# Designing a minibinder against a Pseudoalteromonas YqcC family protein

Target, a YqcC family protein from an unclassified Pseudoalteromonas: MYDKTASLLQQLETQLQAHKLWQAEPIDAHLLHSGQPFCVDTLRFEQWLQFVFIVKMRVLVQNRAVLPSSIALTPMAEVQWPGRYLDVHKVLTALDQHLSHDAGGTYE

Starting minibinder, 73 residues long: MTPEERKRRIREIVRNYAEEYKRLRGYGPGIKRALKFPLFFAAPDYGLTLEDAEETWRQLLPKMEEIDREAAQ

The site combines helices and loops. A target loop from Ser34 to Val40 faces binder helices 1 and 2. Beside it, target Trp48, Phe53, Met57, Pro68, Ile71 and Leu73 form a hydrophobic patch under helix 2, with Lys56 at its edge. Target Pro75, Met76 and Val79 offer more nonpolar surface, and the target chain ends in Tyr107 and Glu108.

All structures and binding effects here are computed predictions, with no experimental measurement behind them. Each step mutates the working design, meaning the best design so far.

## The hydrophobic patch and the neighbouring loop

Step 1, Phe41Ile in binder helix 2: predicted to be a worse binder. The phenylalanine lies against target Trp48, Val52, Phe53, Lys56, Met57 and Pro68, and its backbone hydrogen-bonds to that lysine. Isoleucine retains only the packing against target Lys56. Although hydrophobic, its short, branched side chain apparently cannot cover the surface a flat ring does. Phe41 stays.

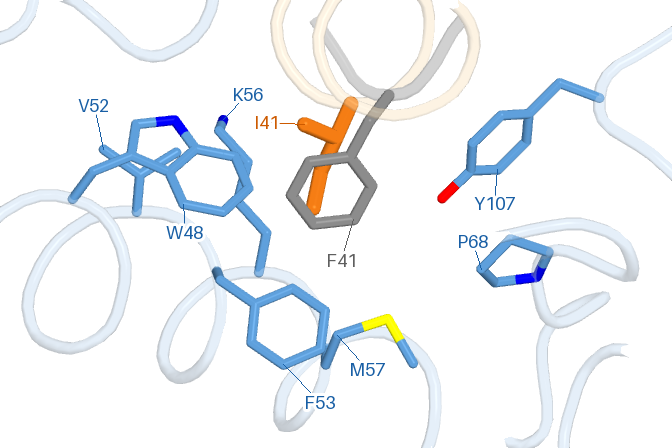
Binder Phe41Ile, with the old side chain in gray, the new one in orange, and target residues including Trp48, Phe53 and Lys56 in blue. Here and below, any dashes link polar atoms that lie close in one sampled model; the text goes by what most predictions agree on, which may be fewer bonds.

With the working design as the baseline, Glu20Arg in helix 1 (step 2) sharply lowers predicted affinity. Arginine preserves the glutamate's contacts with target Pro37 and Val40 and adds a hydrogen bond to target Gln36. However, binder Ile13 and Asn16 lose their packing against the same loop, so the new bond may come at the expense of how helix 1 sits. The mutation is dropped.

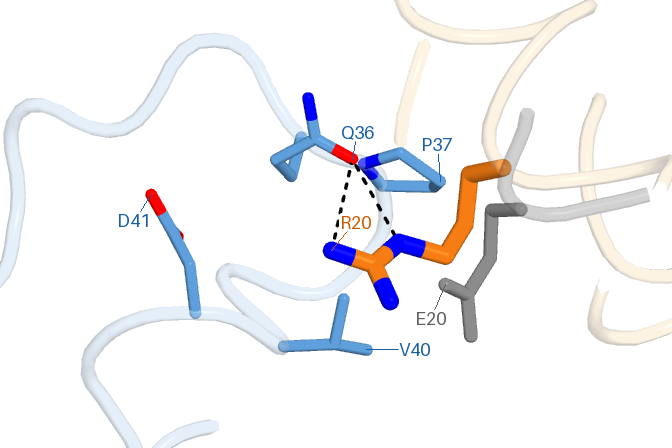
Binder Glu20Arg beside target Gln36, Pro37, Val40 and Asp41.

Step 3 is the Phe37Tyr variant, in helix 2. Predicted verdict: a severely impaired binder. The ring still meets target Phe53, Pro68, Ile71 and Leu73 but leaves Trp48, and the salt bridge from binder Asp45 to target Lys56 disappears. Tyrosine adds only a hydroxyl, which is plausibly costly to bury among nonpolar groups. The binder keeps Phe37.

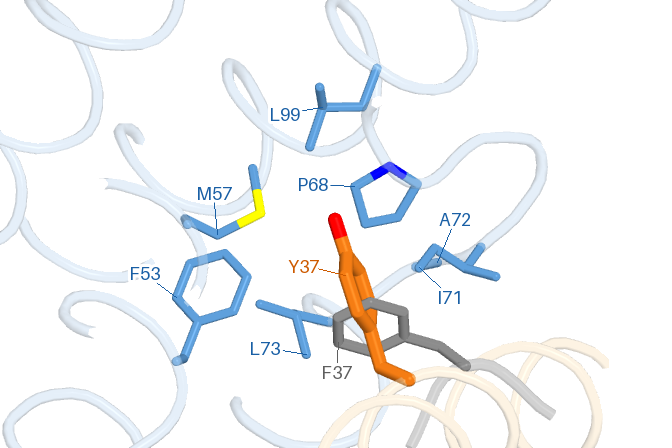
Binder Phe37Tyr among target Phe53, Pro68, Ile71 and Leu73.

Step 4, Phe41Lys: expected to be a much worse binder, and it is set aside. The variant cannot be placed reliably on the target, so its contacts are unknown. A likely cause is that a flexible, positive side chain replaces the ring on a hydrophobic surface, right beside the target's own positive Lys56.

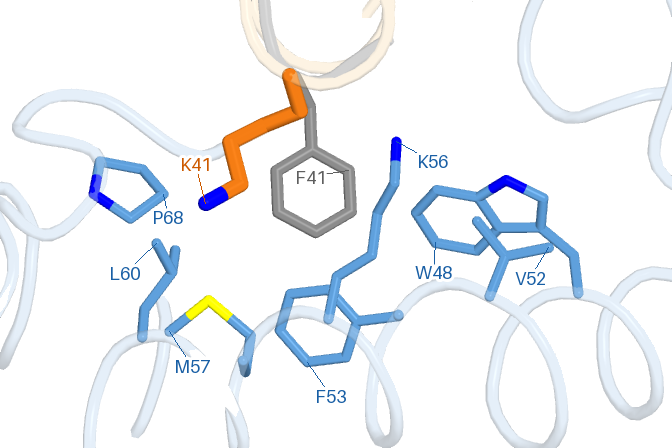
Binder Phe41Lys, laid onto the earlier design's pose, with target Trp48, Phe53, Lys56 and Met57.

Relative to the working design, Glu20Ser (step 5) greatly reduces computed affinity. Serine still touches target Pro37 but falls short of Val40, suggesting that the length of glutamate is useful for packing. A new hydrogen bond from binder Arg23 to target Gln36 does not compensate, and Glu20 remains.

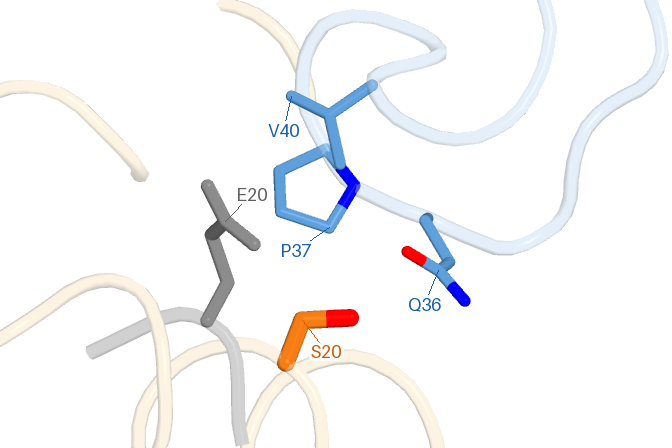
Binder Glu20Ser next to target Gln36, Pro37 and Val40.

Step 6 pairs Leu24Met in helix 1 with Phe37Val. Predicted verdict: an impaired binder. Methionine holds the leucine's contact with target Met76 and also reaches target Phe38. Valine stays on the hydrophobic patch but gives up target Leu73, while binder Ile13 and Asn16 lose their loop packing. The smaller valine may underfill its site, but the effects cannot be separated. Neither mutation is kept.

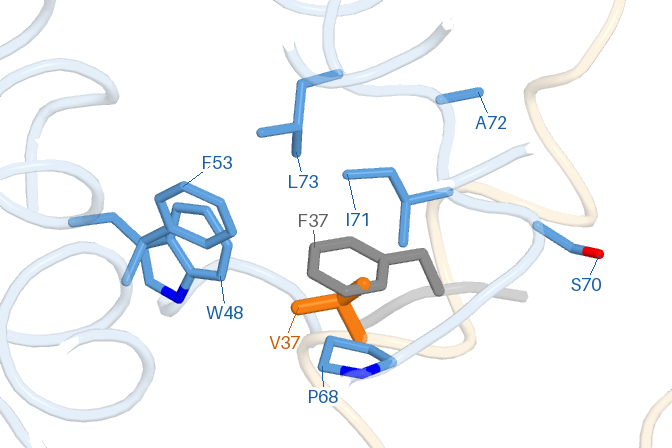
Binder Phe37Val with target Trp48, Phe53, Pro68, Ile71 and Leu73.

## Around target Pro37 and along binder helix 2

Step 7, Ala34Glu with Leu35Val, both in helix 2: probably a worse binder, by prediction. Glutamate touches target Pro75 as alanine does, whereas valine loses the leucine's contact with target Pro37 and finds no lasting replacement. Either the shorter reach or a charge beside nonpolar surface could be responsible. Both mutations are discarded.

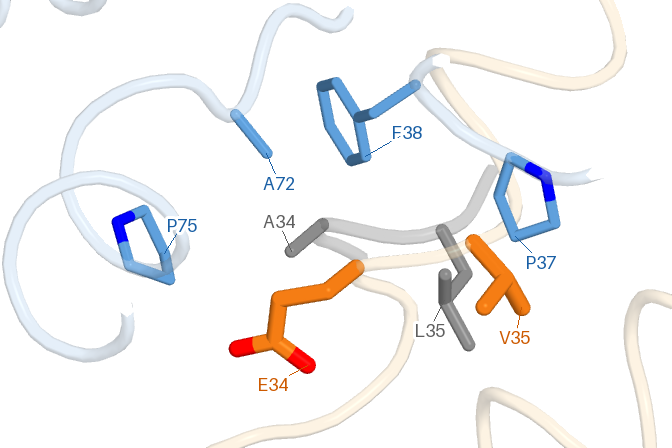
Binder Ala34Glu and Leu35Val near target Pro37, Phe38, Ala72 and Pro75.

Against the working design, Tyr17Leu in helix 1 (step 8) lowers modelled affinity by a wide margin. Leucine still meets target Pro37, but binder Asn16 loses its hydrogen bond to the backbone of target Gly35, and binder Tyr46 takes up new loop contacts. Aromatic rings stack well on proline, so Tyr17 may help hold the loop in register. It is retained.

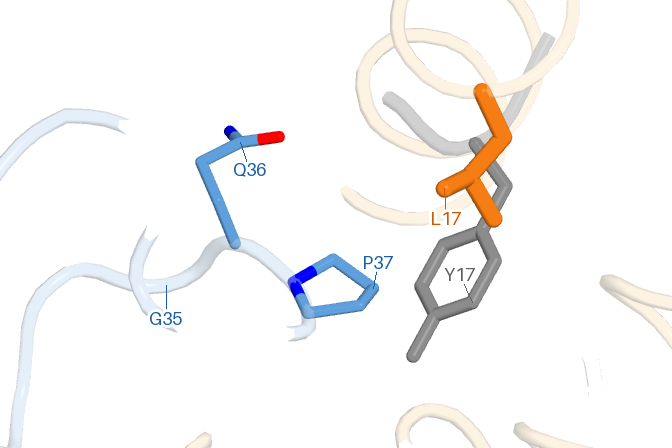
Binder Tyr17Leu facing target Gly35, Gln36 and Pro37.

Step 9 is the Phe41Met variant. Computed verdict: a weaker binder. Methionine reaches target Phe53, Lys56 and Met57 but misses Trp48, Val52 and Pro68, and the backbone hydrogen bond is gone. As with isoleucine, hydrophobicity without the ring's breadth seems insufficient, and the working design stands.

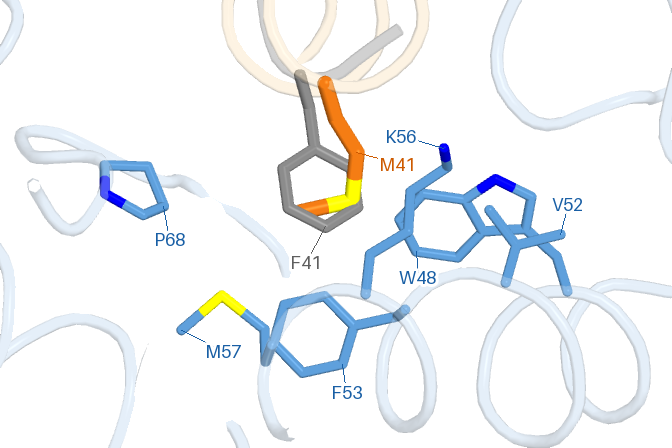
Binder Phe41Met with target Trp48, Val52, Phe53, Lys56, Met57 and Pro68.

Step 10, Pro38Tyr in helix 2: predicted to be a roughly neutral change. Proline touches only target Phe38, while tyrosine also reaches target Pro37 and Trp48. Meanwhile, binder Phe37 loses target Pro68, and binder Ile13 and Tyr46 lose target Gly35. Gains and losses may cancel, and the mutation is not adopted.

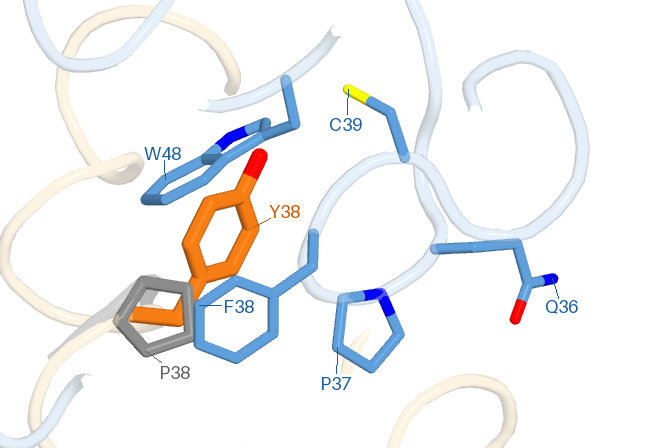
Binder Pro38Tyr beside target Pro37, Phe38 and Trp48.

Taking the working design as the baseline, Arg33Leu with Phe41His (step 11) strongly lowers predicted affinity. Leu33, in helix 2, maintains the contact with target Ala72 and adds target Ser70. Histidine touches only target Lys56, and the binder shifts on the target. A smaller, more polar ring being a poor fit would agree with the other position 41 variants, though this pair does not isolate it. Both are dropped.

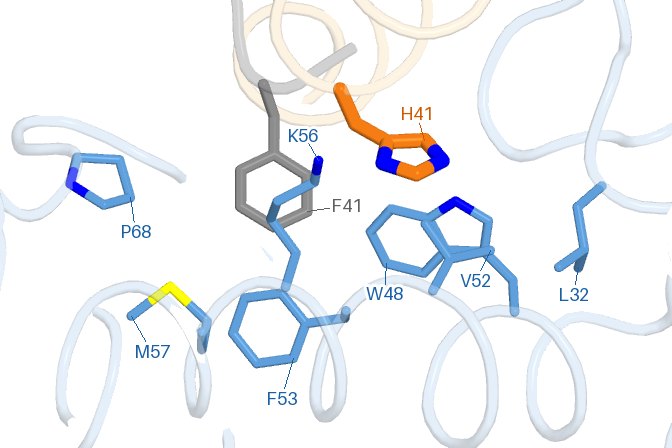
Binder Phe41His with target Trp48, Phe53, Lys56 and Met57.

Step 12 combines Leu35Trp and Phe37Tyr. Predicted verdict: a greatly impaired binder. Tryptophan extends the leucine's contact with target Pro37 to target Phe38 and Met76, but tyrosine loses target Trp48, Phe53 and Leu73. Phe37Tyr already fares badly alone, and the bulkier neighbour does not rescue it. Neither goes forward.

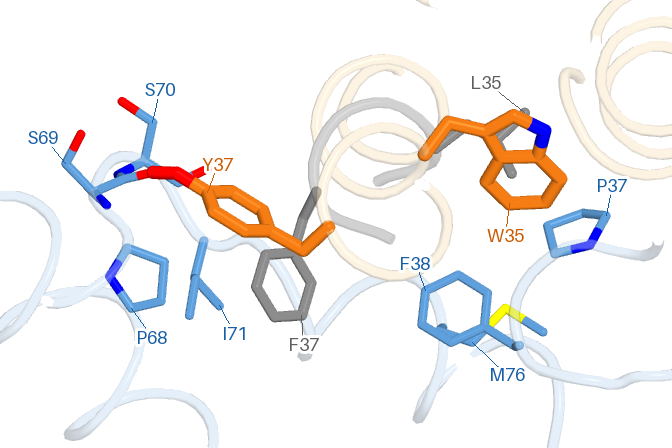
Binder Leu35Trp and Phe37Tyr with target Pro37, Phe38, Pro68, Ile71 and Met76.

## The target's C-terminal tail and Ser34 to Val40 loop

Step 13, Glu54Arg in helix 3: predicted to be a better binder. Neither residue makes a lasting contact with the target, so contacts do not explain the gain. One possibility is that replacing a negative charge with a positive one improves longer-range attraction to target Glu108. Arg54 joins the working design.

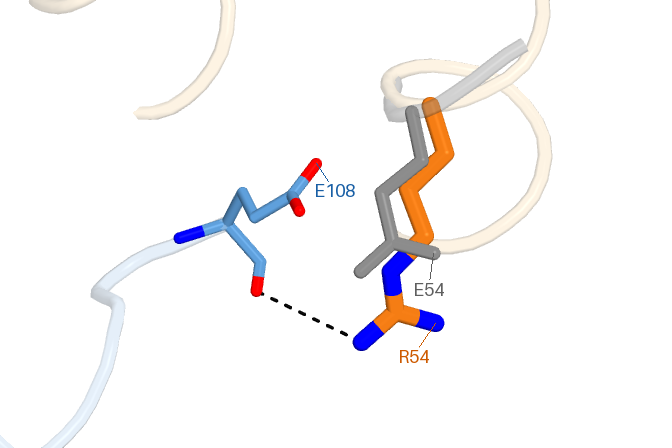
Binder Glu54Arg shown with target Glu108.

Compared with this updated working design, Tyr17Leu with Glu20Met (step 14) steeply lowers expected affinity. Leucine remains against target Pro37, while methionine keeps target Val40 but loses that proline, as does binder Leu35. Tyr17Leu is damaging alone in step 8, so the methionine's share is uncertain. The pair is set aside.

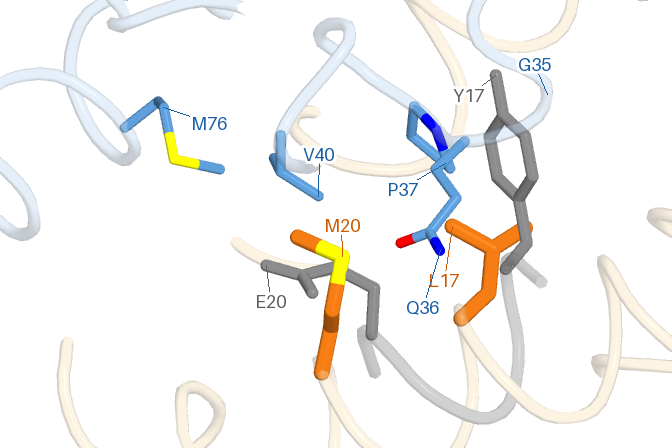
Binder Tyr17Leu and Glu20Met along target Gly35, Gln36, Pro37 and Val40.

Step 15 joins Glu20Ser with Lys36Arg in helix 2. Modelled verdict: an impaired binder. Serine again loses target Val40, although here it hydrogen-bonds to target Gln36. Arginine, like the lysine before it, only grazes target Glu108. Step 5 makes serine the likelier cause, and neither mutation is carried over from this step.

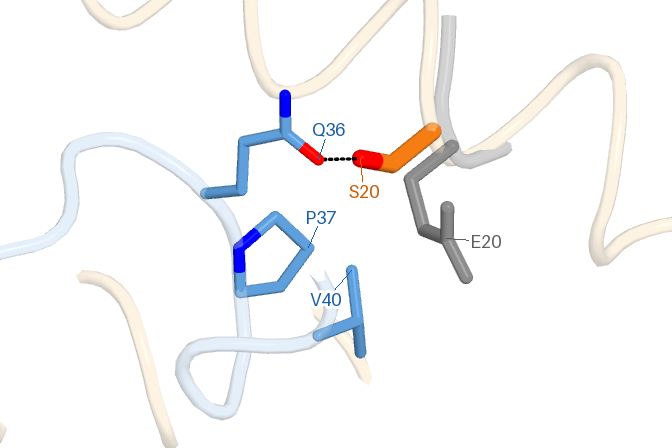
Binder Glu20Ser with target Gln36, Pro37 and Val40.

Step 16, Tyr46His in helix 2: expected to be a far worse binder. Tyrosine rests against target Gly35, where the lack of a side chain lets a ring approach the backbone. Histidine merely brushes target Ser34 and Gly35. Binder Ile13 also loses that glycine and binder Glu20 loses target Val40, suggesting a looser hold along the loop. Tyr46 stays.

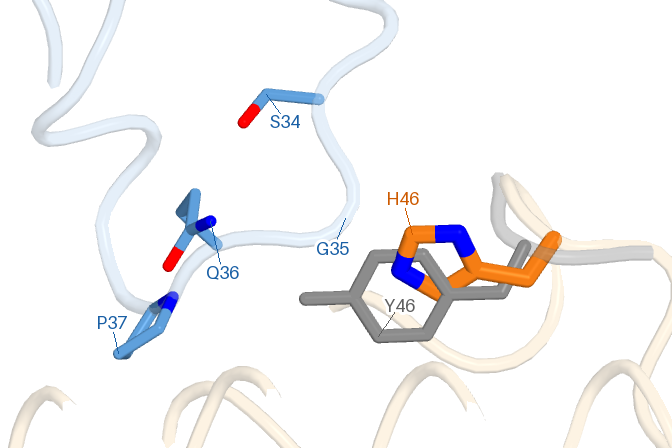
Binder Tyr46His near target Ser34, Gly35, Gln36 and Pro37.

With the working design as the reference, Tyr46Ser (step 17) lowers predicted affinity and is not kept. Serine has no persistent target contact, and binder Ile13 and Glu20 lose the same contacts as with histidine. Both results point to a need for tyrosine's reach. The contacts do not clearly explain why serine costs less, though binder Lys36 does pick up target Tyr107.

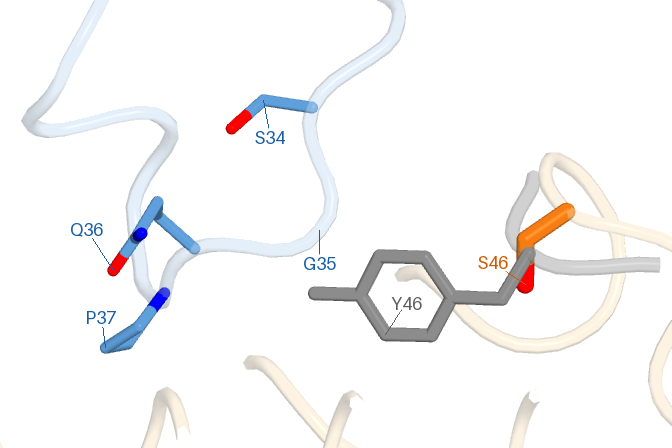
Binder Tyr46Ser beside target Ser34, Gly35, Gln36 and Pro37.

Step 18 combines Lys36Arg and Pro38Asn. Predicted verdict: a greatly improved binder. Arginine turns the lysine's glancing contact with target Glu108 into a salt bridge. Asparagine keeps the proline's contact with target Phe38, adds target Pro37, and hydrogen-bonds to the backbone of target Phe38. Binder Ala34 and Phe37 also gain contact with that phenylalanine, while binder Arg33 loses target Ala72 and binder Phe37 loses target Pro68.

Asparagine offers a polar amide that proline lacks, and removing proline may also relax helix 2. Neither mutation is tested alone, and Arg36 forms no salt bridge in step 15, so the credit belongs to the pair. Both enter the working design.

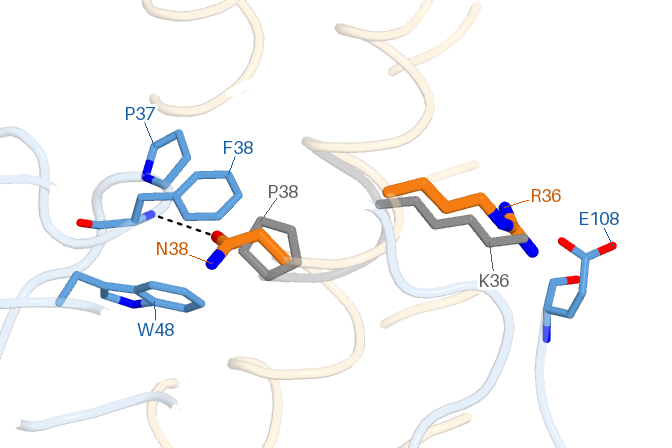
Binder Lys36Arg and Pro38Asn with target Pro37, Phe38, Trp48 and Glu108.

## The whole interface

The best design overall carries Lys36Arg, Pro38Asn and Glu54Arg. It is predicted to bind far better than the starting design, and its interface is modelled with confidence.

Final sequence: MTPEERKRRIREIVRNYAEEYKRLRGYGPGIKRALRFNLFFAAPDYGLTLEDARETWRQLLPKMEEIDREAAQ

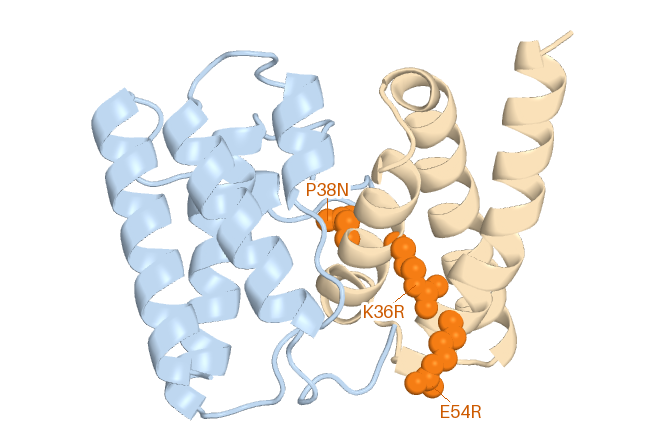
The whole final complex, with the target in pale blue, the binder in pale orange, and side chains that differ from the start as orange spheres.

The predictions favor phenylalanine at binder positions 37 and 41, covering the hydrophobic patch around target Trp48 and Phe53. Aliphatic or charged replacements at 41, and an added hydroxyl at 37, are best avoided. Binder Asp45 pairs with target Lys56 at the patch's edge, though its contribution is untested.

Along the target loop, the predictions favor binder Tyr17 against target Pro37, binder Glu20 spanning target Pro37 and Val40, and binder Tyr46 over target Gly35. Smaller residues at these positions fare worse, as does arginine at 20, and an extra hydrogen bond to target Gln36 is not enough to offset lost packing.

The predicted gains leave all these anchors in place. They come from a small hydrogen-bonding amide at binder position 38 together with an arginine at 36 that reaches target Glu108, and from arginine in place of glutamate at binder position 54, outside the direct contact surface.